# Side-chain swaps in a minibinder against a Ni2+-binding GTPase

The target is a Ni2+-binding GTPase from Paenibacillaceae, possibly one domain of it.

Target sequence: MSKDVDPAAYREMLEQANLGDAERQLLLELIDQFEQVSAENDRLRKALLRESSQNRSRMSTKLKEALYE

Starting binder sequence: NAIIIFIIHLIEAIATALILNFKRARALGASEEELERIKKQYKKIVKLIKKLIKAVKKSHGDDEEDKELIKELEEKFEAFKEKVEEAMNQ

The two are predicted to dock like this:
């Protein structure tokens, strides 16, 4: 999960910010994409943890790097 | 001015998440179709950021304080593309 970006808090800030309509809409779309990417990130992290539990002795450096951000 | 700083931070967060998603999917043995879907998501995000930067420059380009931040935003966007593409091409 991103450390410095909370989508709900930032959506609220954007509603109060003095932004043009185009800027606001594009930024909301970008935040929506970030939420989709973040949800997928969490799903993949959990899947890798299950894989590493089952294949402990064969866990590659590649898998270890993917688990640790 | 605060909004430009926010966009910079958001781009950095997106880069980190995309790189991890691609690396994690690959480590799990994802199909070429799934890896391609992640690349398409990246390309969609690149298009959104390009449009957003254009809108920001149009709205804020005359403000001297914002000009420096806009330059930083453009630099961070180029760095974003470089980092993600390096990860996806390796």
């Amino acid at each position: 999960m991103s450390k410095d970006v909370d989508p709900a808090a930032y959506r609220e800030m954007l509603e109060q910010a003095n932004l043009g309509d185009a800027e606001r809409q594009l930024l909301l779309e970008l935040i929506d994409q970030f939420e989709q990417v973040s949800a997928e990130n969490d799903r993949l992290r959990k899947a890798l943890l299950r894989e590493s539990s089952q294949n402990r002795s064969r866990m590659s450096t590649k898998l270890k790097e993917a688990l640790y951000e | 001015n605060a909004i430009i700083i926010f966009i910079i931070h958001l781009i950095e967060a997106i880069a980190t998440a995309l790189i991890l998603n691609f690396k994690r999917a690959r480590a799990l043995g994802a199909s070429e179709e799934e890896l391609e879907r992640i690349k398409k998501q990246y390309k969609k995000i690149v298009k959104l950021i390009k449009k957003l930067i254009k809108a920001v420059k149009k709205s804020h380009g005359d403000d001297e304080e914002d000009k420096e931040l806009i330059k930083e935003l453009e630099e961070k966007f180029e760095a974003f593309k470089e980092k993600v593409e390096e990860a996806m091409n390796q």

All structures and effects on binding described here are computed predictions, not measurements.

## Variant 1

Problem: The binder swaps are L to F at position 28, in helix 1, and K to Q at position 44, in helix 2. L28 rests against target A47, L48 and E51, and K44 against target Q33. Predict the consequence for target engagement.

Solution: Engagement is predicted to stay about the same, so the starting binder remains the best design so far. F28 keeps target A47 and L48 but loses E51, and Q44 only grazes target Q33.

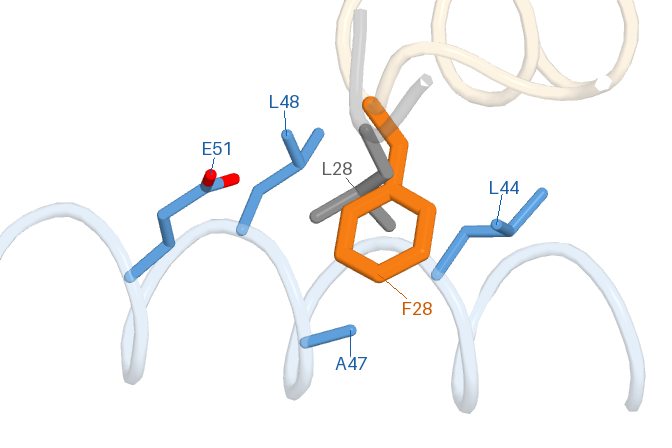
L to F at binder position 28, with the old side chain gray, the new one orange, and target L44, A47, L48 and E51 blue. The close-ups each come from a single predicted structure, whose polar contacts are dashed; the text follows the consensus of the predictions, so the two can differ.

## Variant 2

Problem: In binder helix 2, R37 forms a salt bridge with target E40 near the like-charged R43, and V56 touches target E23. Are R to H at position 37 and V to A at position 56 tolerated without loss of affinity?

Solution: Yes, with predicted affinity about unchanged; neither is carried forward. H37 has no lasting contact, and A56 only brushes target E23. Relief from repulsion may offset the lost salt bridge.

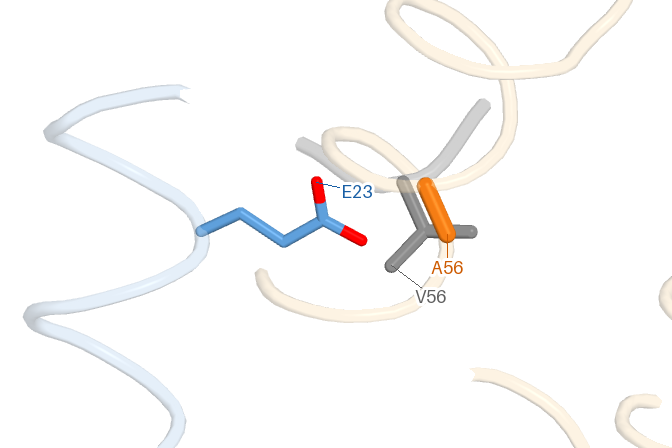
V to A at binder position 56, beside target E23.

## Variant 3

Problem: Binder Q41 touches target V37, and binder L48 lies against target E29 and L30. Q to T at position 41 and L to W at position 48: keep or toss, binding-wise?

Solution: Either, since predicted binding is similar; both are set aside. T41 skims target Q33 and V37. W48 has the same partners as the leucine, so its extra bulk seems to add little.

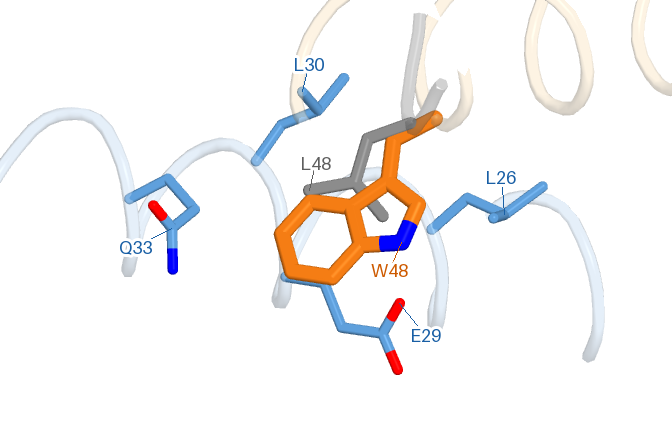
L to W at binder position 48, with target L26, E29, L30 and Q33.

## Variant 4

Problem: In binder helix 1, L18 meets target V37 and A25 meets target L44. Would I regret ordering L to Y at position 18 with A to V at position 25?

Solution: Not really; modelled binding is about unchanged, and neither swap is kept. Each larger side chain meets the same partner as before.

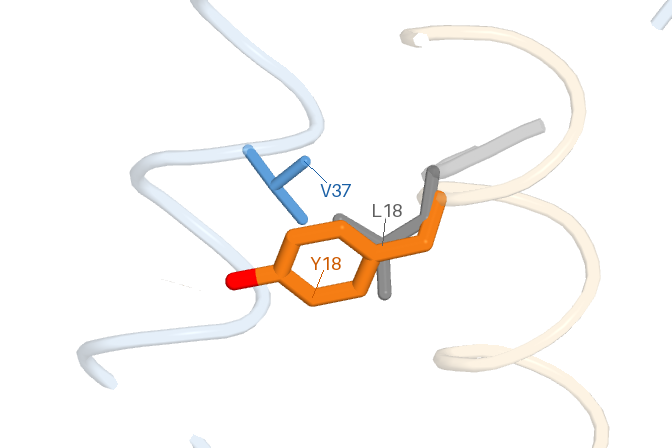
L to Y at binder position 18, beside target V37.

## Variant 5

Problem: Binder A27 grazes target L48, while binder R37 pairs with target E40. Could A to L at position 27 and R to Y at position 37 give a tighter hold?

Solution: No, the predicted hold stays similar, and the starting binder stands. Binder L27 reaches target L48, K62 and L63, but Y37 gives up the salt bridge. The effects may cancel, or both may be small.

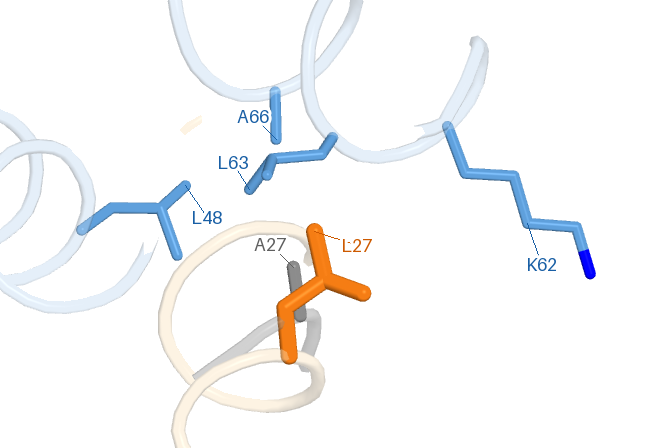
A to L at binder position 27, with target L48, K62, L63 and A66.

## Variant 6

Problem: The binder swaps are A to L at position 17 and R to W at position 24. A17 brushes target V37 and N41; R24 hydrogen-bonds to target N41 and lies along L44, R45 and L48. Quick question: does this variant bind better?

Solution: Yes, predicted binding goes up, and this becomes the best design so far. L17 nestles among target F34, V37, S38 and N41, plausibly filling space that alanine leaves empty. W24 loses the hydrogen bonds but keeps target L44, R45 and L48, where a neutral ring may suit two leucines and an arginine better than a positive charge does. Neither swap can be credited alone.

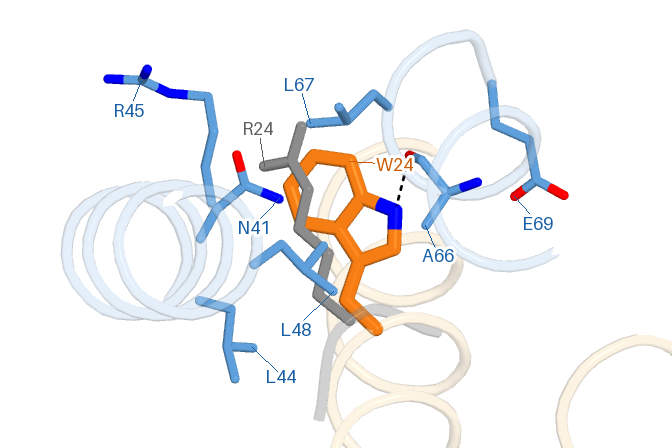
R to W at binder position 24, with target residues including N41, L44, R45 and L48.

## Variant 7

Problem: Binder T16 has no lasting target contact, and binder K44 touches target Q33. Predict the consequence of T to Q at position 16 and K to L at position 44 for engagement.

Solution: No real change in engagement is expected, and neither swap is kept. Q16 finds no partner, and L44 of the binder only grazes target Q33, suggesting that this contact matters little.

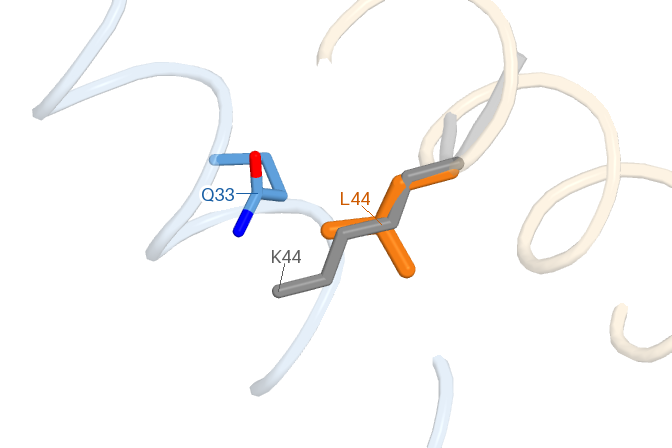
K to L at binder position 44, beside target Q33.

## Variant 8

Problem: Binder F6 sits among target Y10, M13, L27 and I31, and binder I49 touches target L30. Are F to M at position 6 and I to L at position 49 tolerated without loss of affinity?

Solution: Yes, and predicted affinity even improves, so both join the best design so far. M6 meets target Y10, M13 and L14, binder L10 gains target Y10, and L49 keeps target L30. Flexible methionine may fit this hydrophobic patch better than a rigid ring, although the paired swaps leave the credit uncertain.

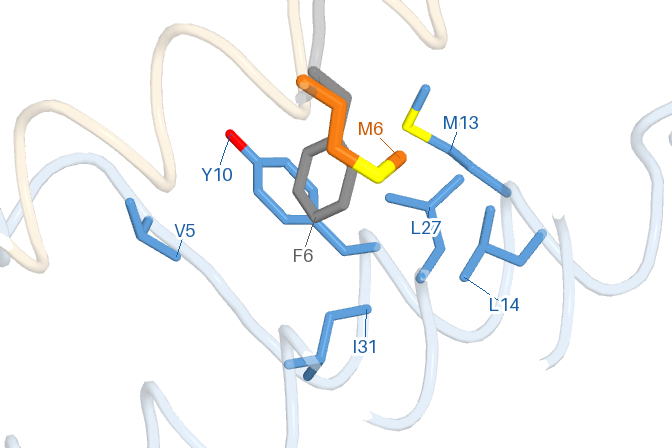
F to M at binder position 6, among target V5, Y10, M13, L14, L27 and I31.

## Variant 9

Problem: Binder W24 covers target L44, R45 and L48, and binder I45 touches target Q33. W to Y at position 24 and I to T at position 45: keep or toss?

Solution: Either; computed binding is much the same, and both are dropped. Y24 keeps the tryptophan's partners, suggesting that a smaller ring suffices. T45 trades packing for a hydrogen bond to the polar target Q33.

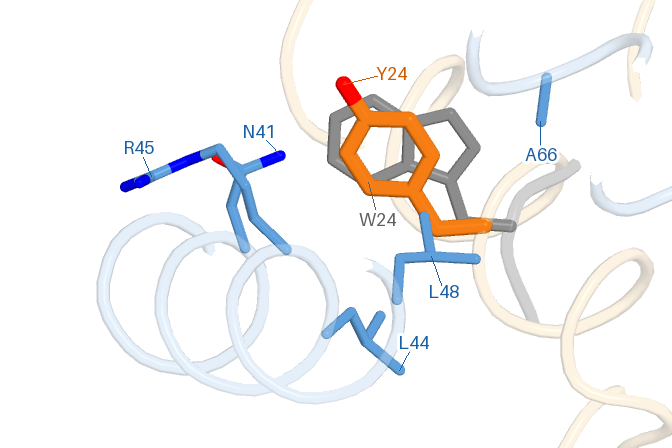
W to Y at binder position 24, with target N41, L44, R45, L48 and A66.

## Variant 10

Problem: Binder R37 pairs with target E40, and binder V56 now only brushes target E23. Would I regret ordering R to M at position 37 with V to A at position 56?

Solution: Not really; predicted binding holds level, and neither is adopted. Neither new side chain keeps a lasting target contact, so the salt bridge again looks dispensable.

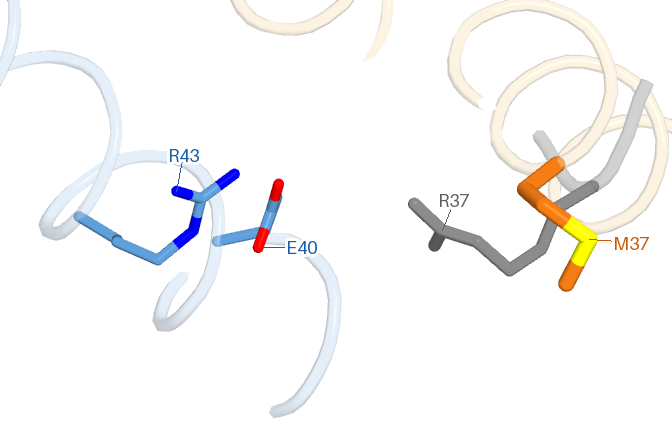
R to M at binder position 37, near target E40 and R43.

## Variant 11

Problem: Binder T16 and L20 lightly touch target M1 and N41, respectively. Could T to Q at position 16 and L to Y at position 20 tighten the hold?

Solution: No, the modelled hold stays similar, and the best design so far stands. Q16 settles against target M1, while Y20 still only skims target N41. Both positions appear peripheral.

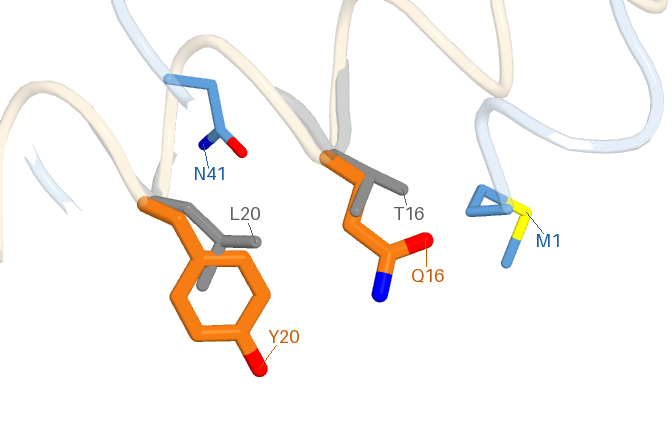
T to Q at binder position 16 and L to Y at position 20, with target M1 and N41.

## Variant 12

Problem: Binder Q41 rests on target V37, and binder K44 on target Q33. Do Q to N at position 41 and K to M at position 44 make the binder bind better?

Solution: No, predicted binding stays about the same, and neither is kept. Binder N41 hydrogen-bonds to target Q33 instead of touching V37. M44 keeps target Q33, probably standing in for lysine's hydrocarbon stem.

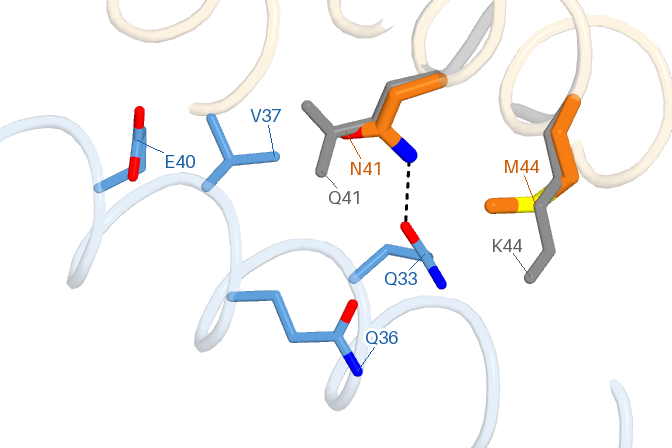
Q to N at binder position 41 and K to M at position 44, with target Q33, Q36, V37 and E40.

## Variant 13

Problem: Binder E12 has no regular target partner, while binder L49 touches target L30. Predict the consequence of E to V at position 12 and L to E at position 49.

Solution: Engagement is predicted to change little, and both are set aside. V12 finds no partner, and E49 still touches target L30. A charge beside leucine is usually unfavorable, and the contacts do not clearly explain this tolerance.

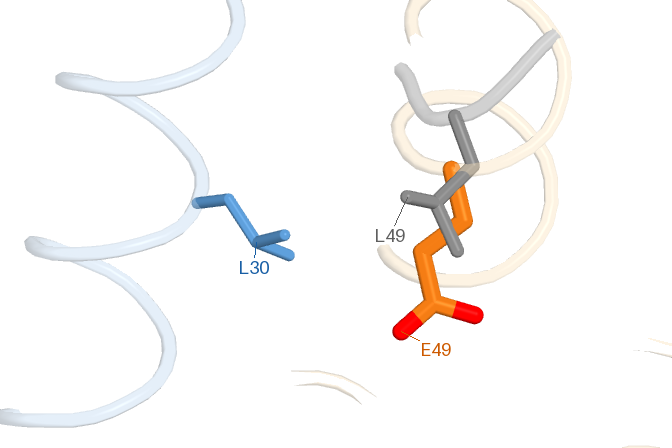
L to E at binder position 49, beside target L30.

## Variant 14

Problem: Binder W24 lies on target L44, R45 and L48, and binder S59 hydrogen-bonds to target E23. Are W to Y at position 24 and S to R at position 59 tolerated without loss of affinity?

Solution: Yes, with computed affinity about unchanged; neither goes forward. Y24 retains the same partners. R59 forms a salt bridge with target E23, hydrogen-bonds to N18 and touches L19. The cost of immobilizing and desolvating arginine may absorb those gains.

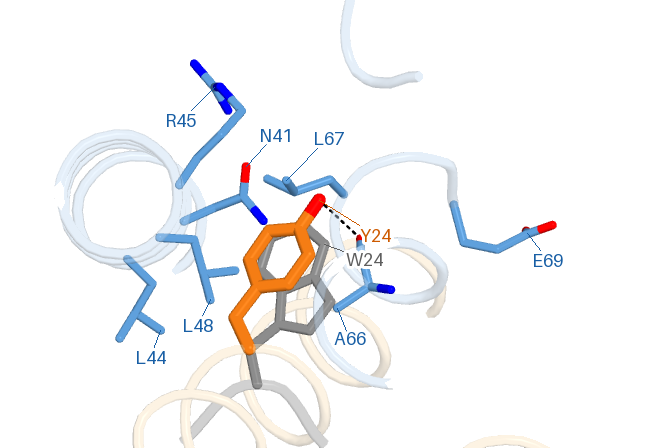
W to Y at binder position 24, with target residues including L44, R45, L48 and A66.

## Variant 15

Problem: Binder M6 meets target Y10, M13 and L14, and binder L28 meets target A47, L48 and E51. M to F at position 6 and L to M at position 28: keep or toss?

Solution: Toss; predicted binding is far worse. F6 touches target Y10, L27 and I31 but not M13 or L14, and binder L10 loses target Y10. M28 retains only target L48. Together with variant 8, this suggests that methionine suits position 6 better, but the swap at position 28 may share or drive the loss.

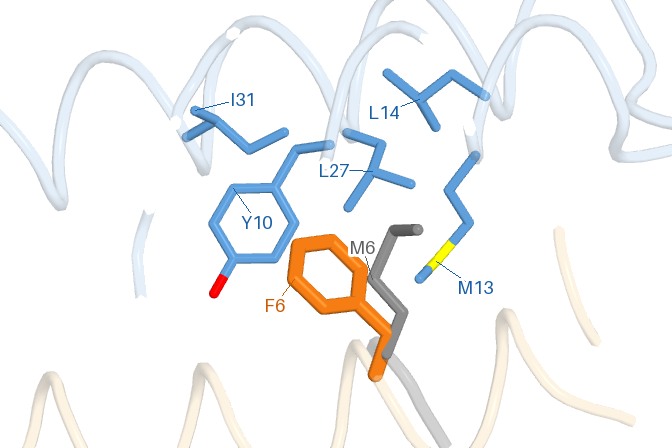
M to F at binder position 6, among target Y10, M13, L14, L27 and I31.

## Variant 16

Problem: Binder R37 pairs with target E40, and binder S59 hydrogen-bonds to target E23. Would I regret ordering R to H at position 37 with S to R at position 59?

Solution: Not really; expected binding is similar, and neither is retained. H37 loses its salt bridge, while R59 makes one with target E23 and also reaches N18 and L19. As in variant 14, these added contacts bring no evident benefit.

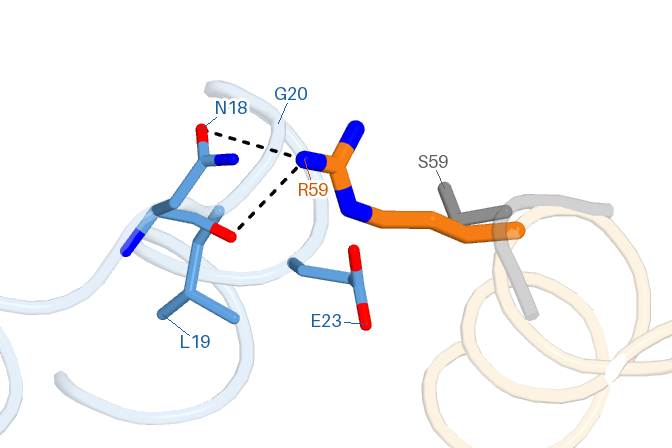
S to R at binder position 59, with target N18, L19, G20 and E23.

## Variant 17

Problem: Binder L18 touches target V37, and binder L48 spans target L26, E29 and L30. Could L to I at both positions 18 and 48 give a tighter hold?

Solution: No, the predicted hold is similar, and both leucines stay. I18 keeps target V37, and I48 keeps target E29 and L30 while losing L26. Hydrophobic character may matter more here than exact shape.

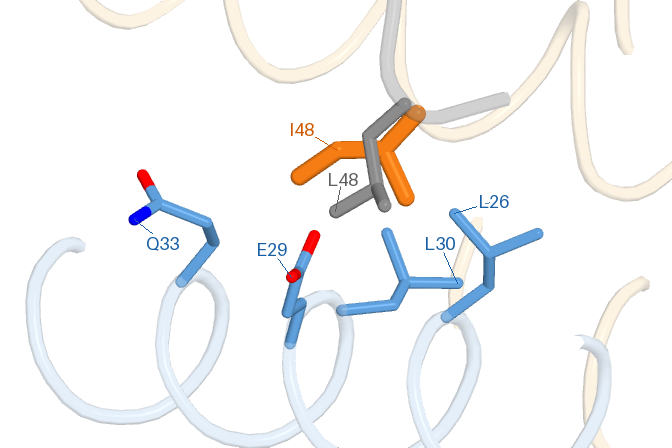
L to I at binder position 48, with target L26, E29, L30 and Q33.

## Variant 18

Problem: K39 and K50 in binder helix 2 have no lasting target contacts. Quick question: do K to E at position 39 and K to R at position 50 improve binding?

Solution: No, modelled binding stays about the same, and the lysines remain. Neither replacement engages the target, which probably explains why even a charge reversal matters little.

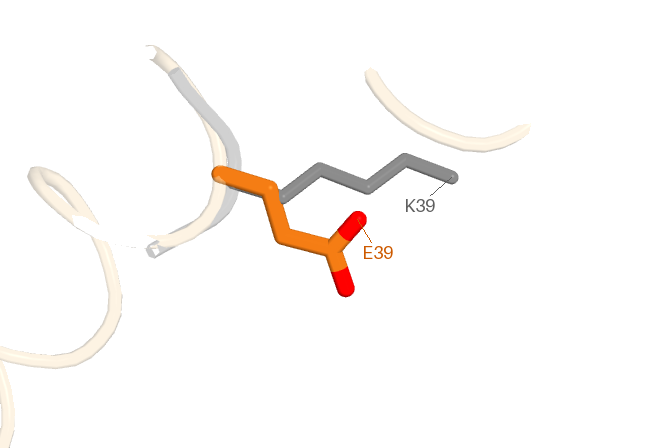
K to E at binder position 39, with no target residue near enough to draw.

## Variant 19

Problem: Binder I14 lies against target L30 and F34, and binder Q41 against target V37. Predict the consequence of I to M at position 14 and Q to L at position 41.

Solution: Predicted engagement is essentially unchanged, and neither is kept. M14 preserves both partners, and L41 adds target Q36 to V37. Leucine may gain little from that polar neighbor.

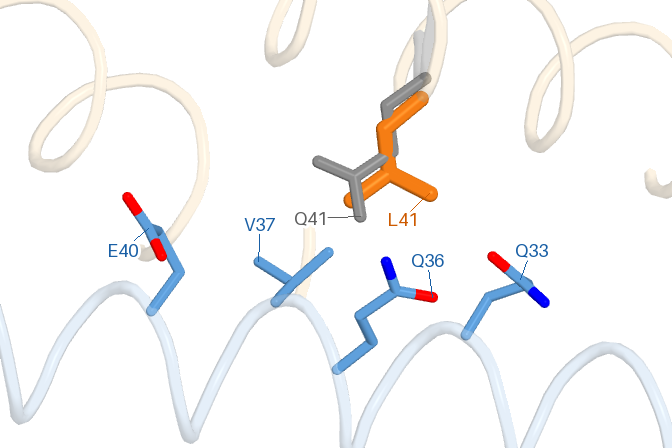
Q to L at binder position 41, with target Q33, Q36, V37 and E40.

## The overall best design

Variant 8 is the overall best. It carries F to M at position 6, A to L at position 17, R to W at position 24 and I to L at position 49. Its interface is modelled with confidence, and its predicted binding is far better than the starting binder's.

Final binder sequence: NAIIIMIIHLIEAIATLLILNFKWARALGASEEELERIKKQYKKIVKLLKKLIKAVKKSHGDDEEDKELIKELEEKFEAFKEKVEEAMNQ

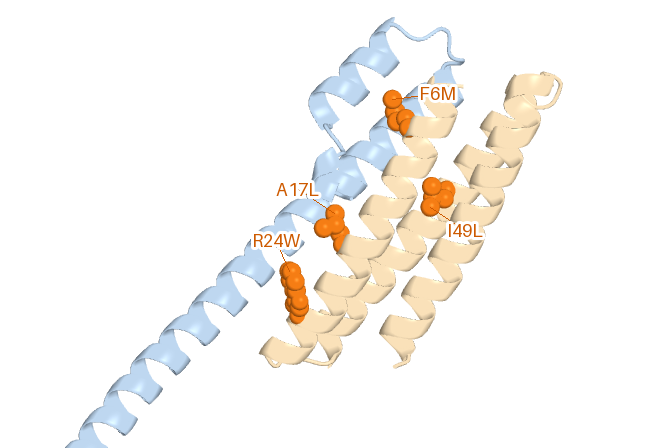
The final complex, with the target pale blue, the binder pale orange and the side chains that differ from the start as orange spheres.

## What this target wants from a binder

The predictions favor a long, mostly hydrophobic face on binder helix 1. It has a flexible M6 against target Y10, M13 and L14; nonpolar L10 and I14 over target L30 and F34; L17 beside target F34 and V37; and an aromatic W or Y at position 24 over target L44, R45 and L48. Binder N21 adds hydrogen bonds to target N41 and the V37 backbone. The favorable swaps come in pairs, so their individual roles are inferred.

On binder helix 2, L48, L49 and L52 cover the patch around target L26, L27 and L30, while S59 and H60 hydrogen-bond to target E23. Binder positions 37, 41, 44 and 48 accept varied side chains, and extra bulk at 48 or a new salt bridge at 59 brings no predicted gain. The combination to avoid is F at position 6 with M at position 28; the predictions favor keeping M6 and L28.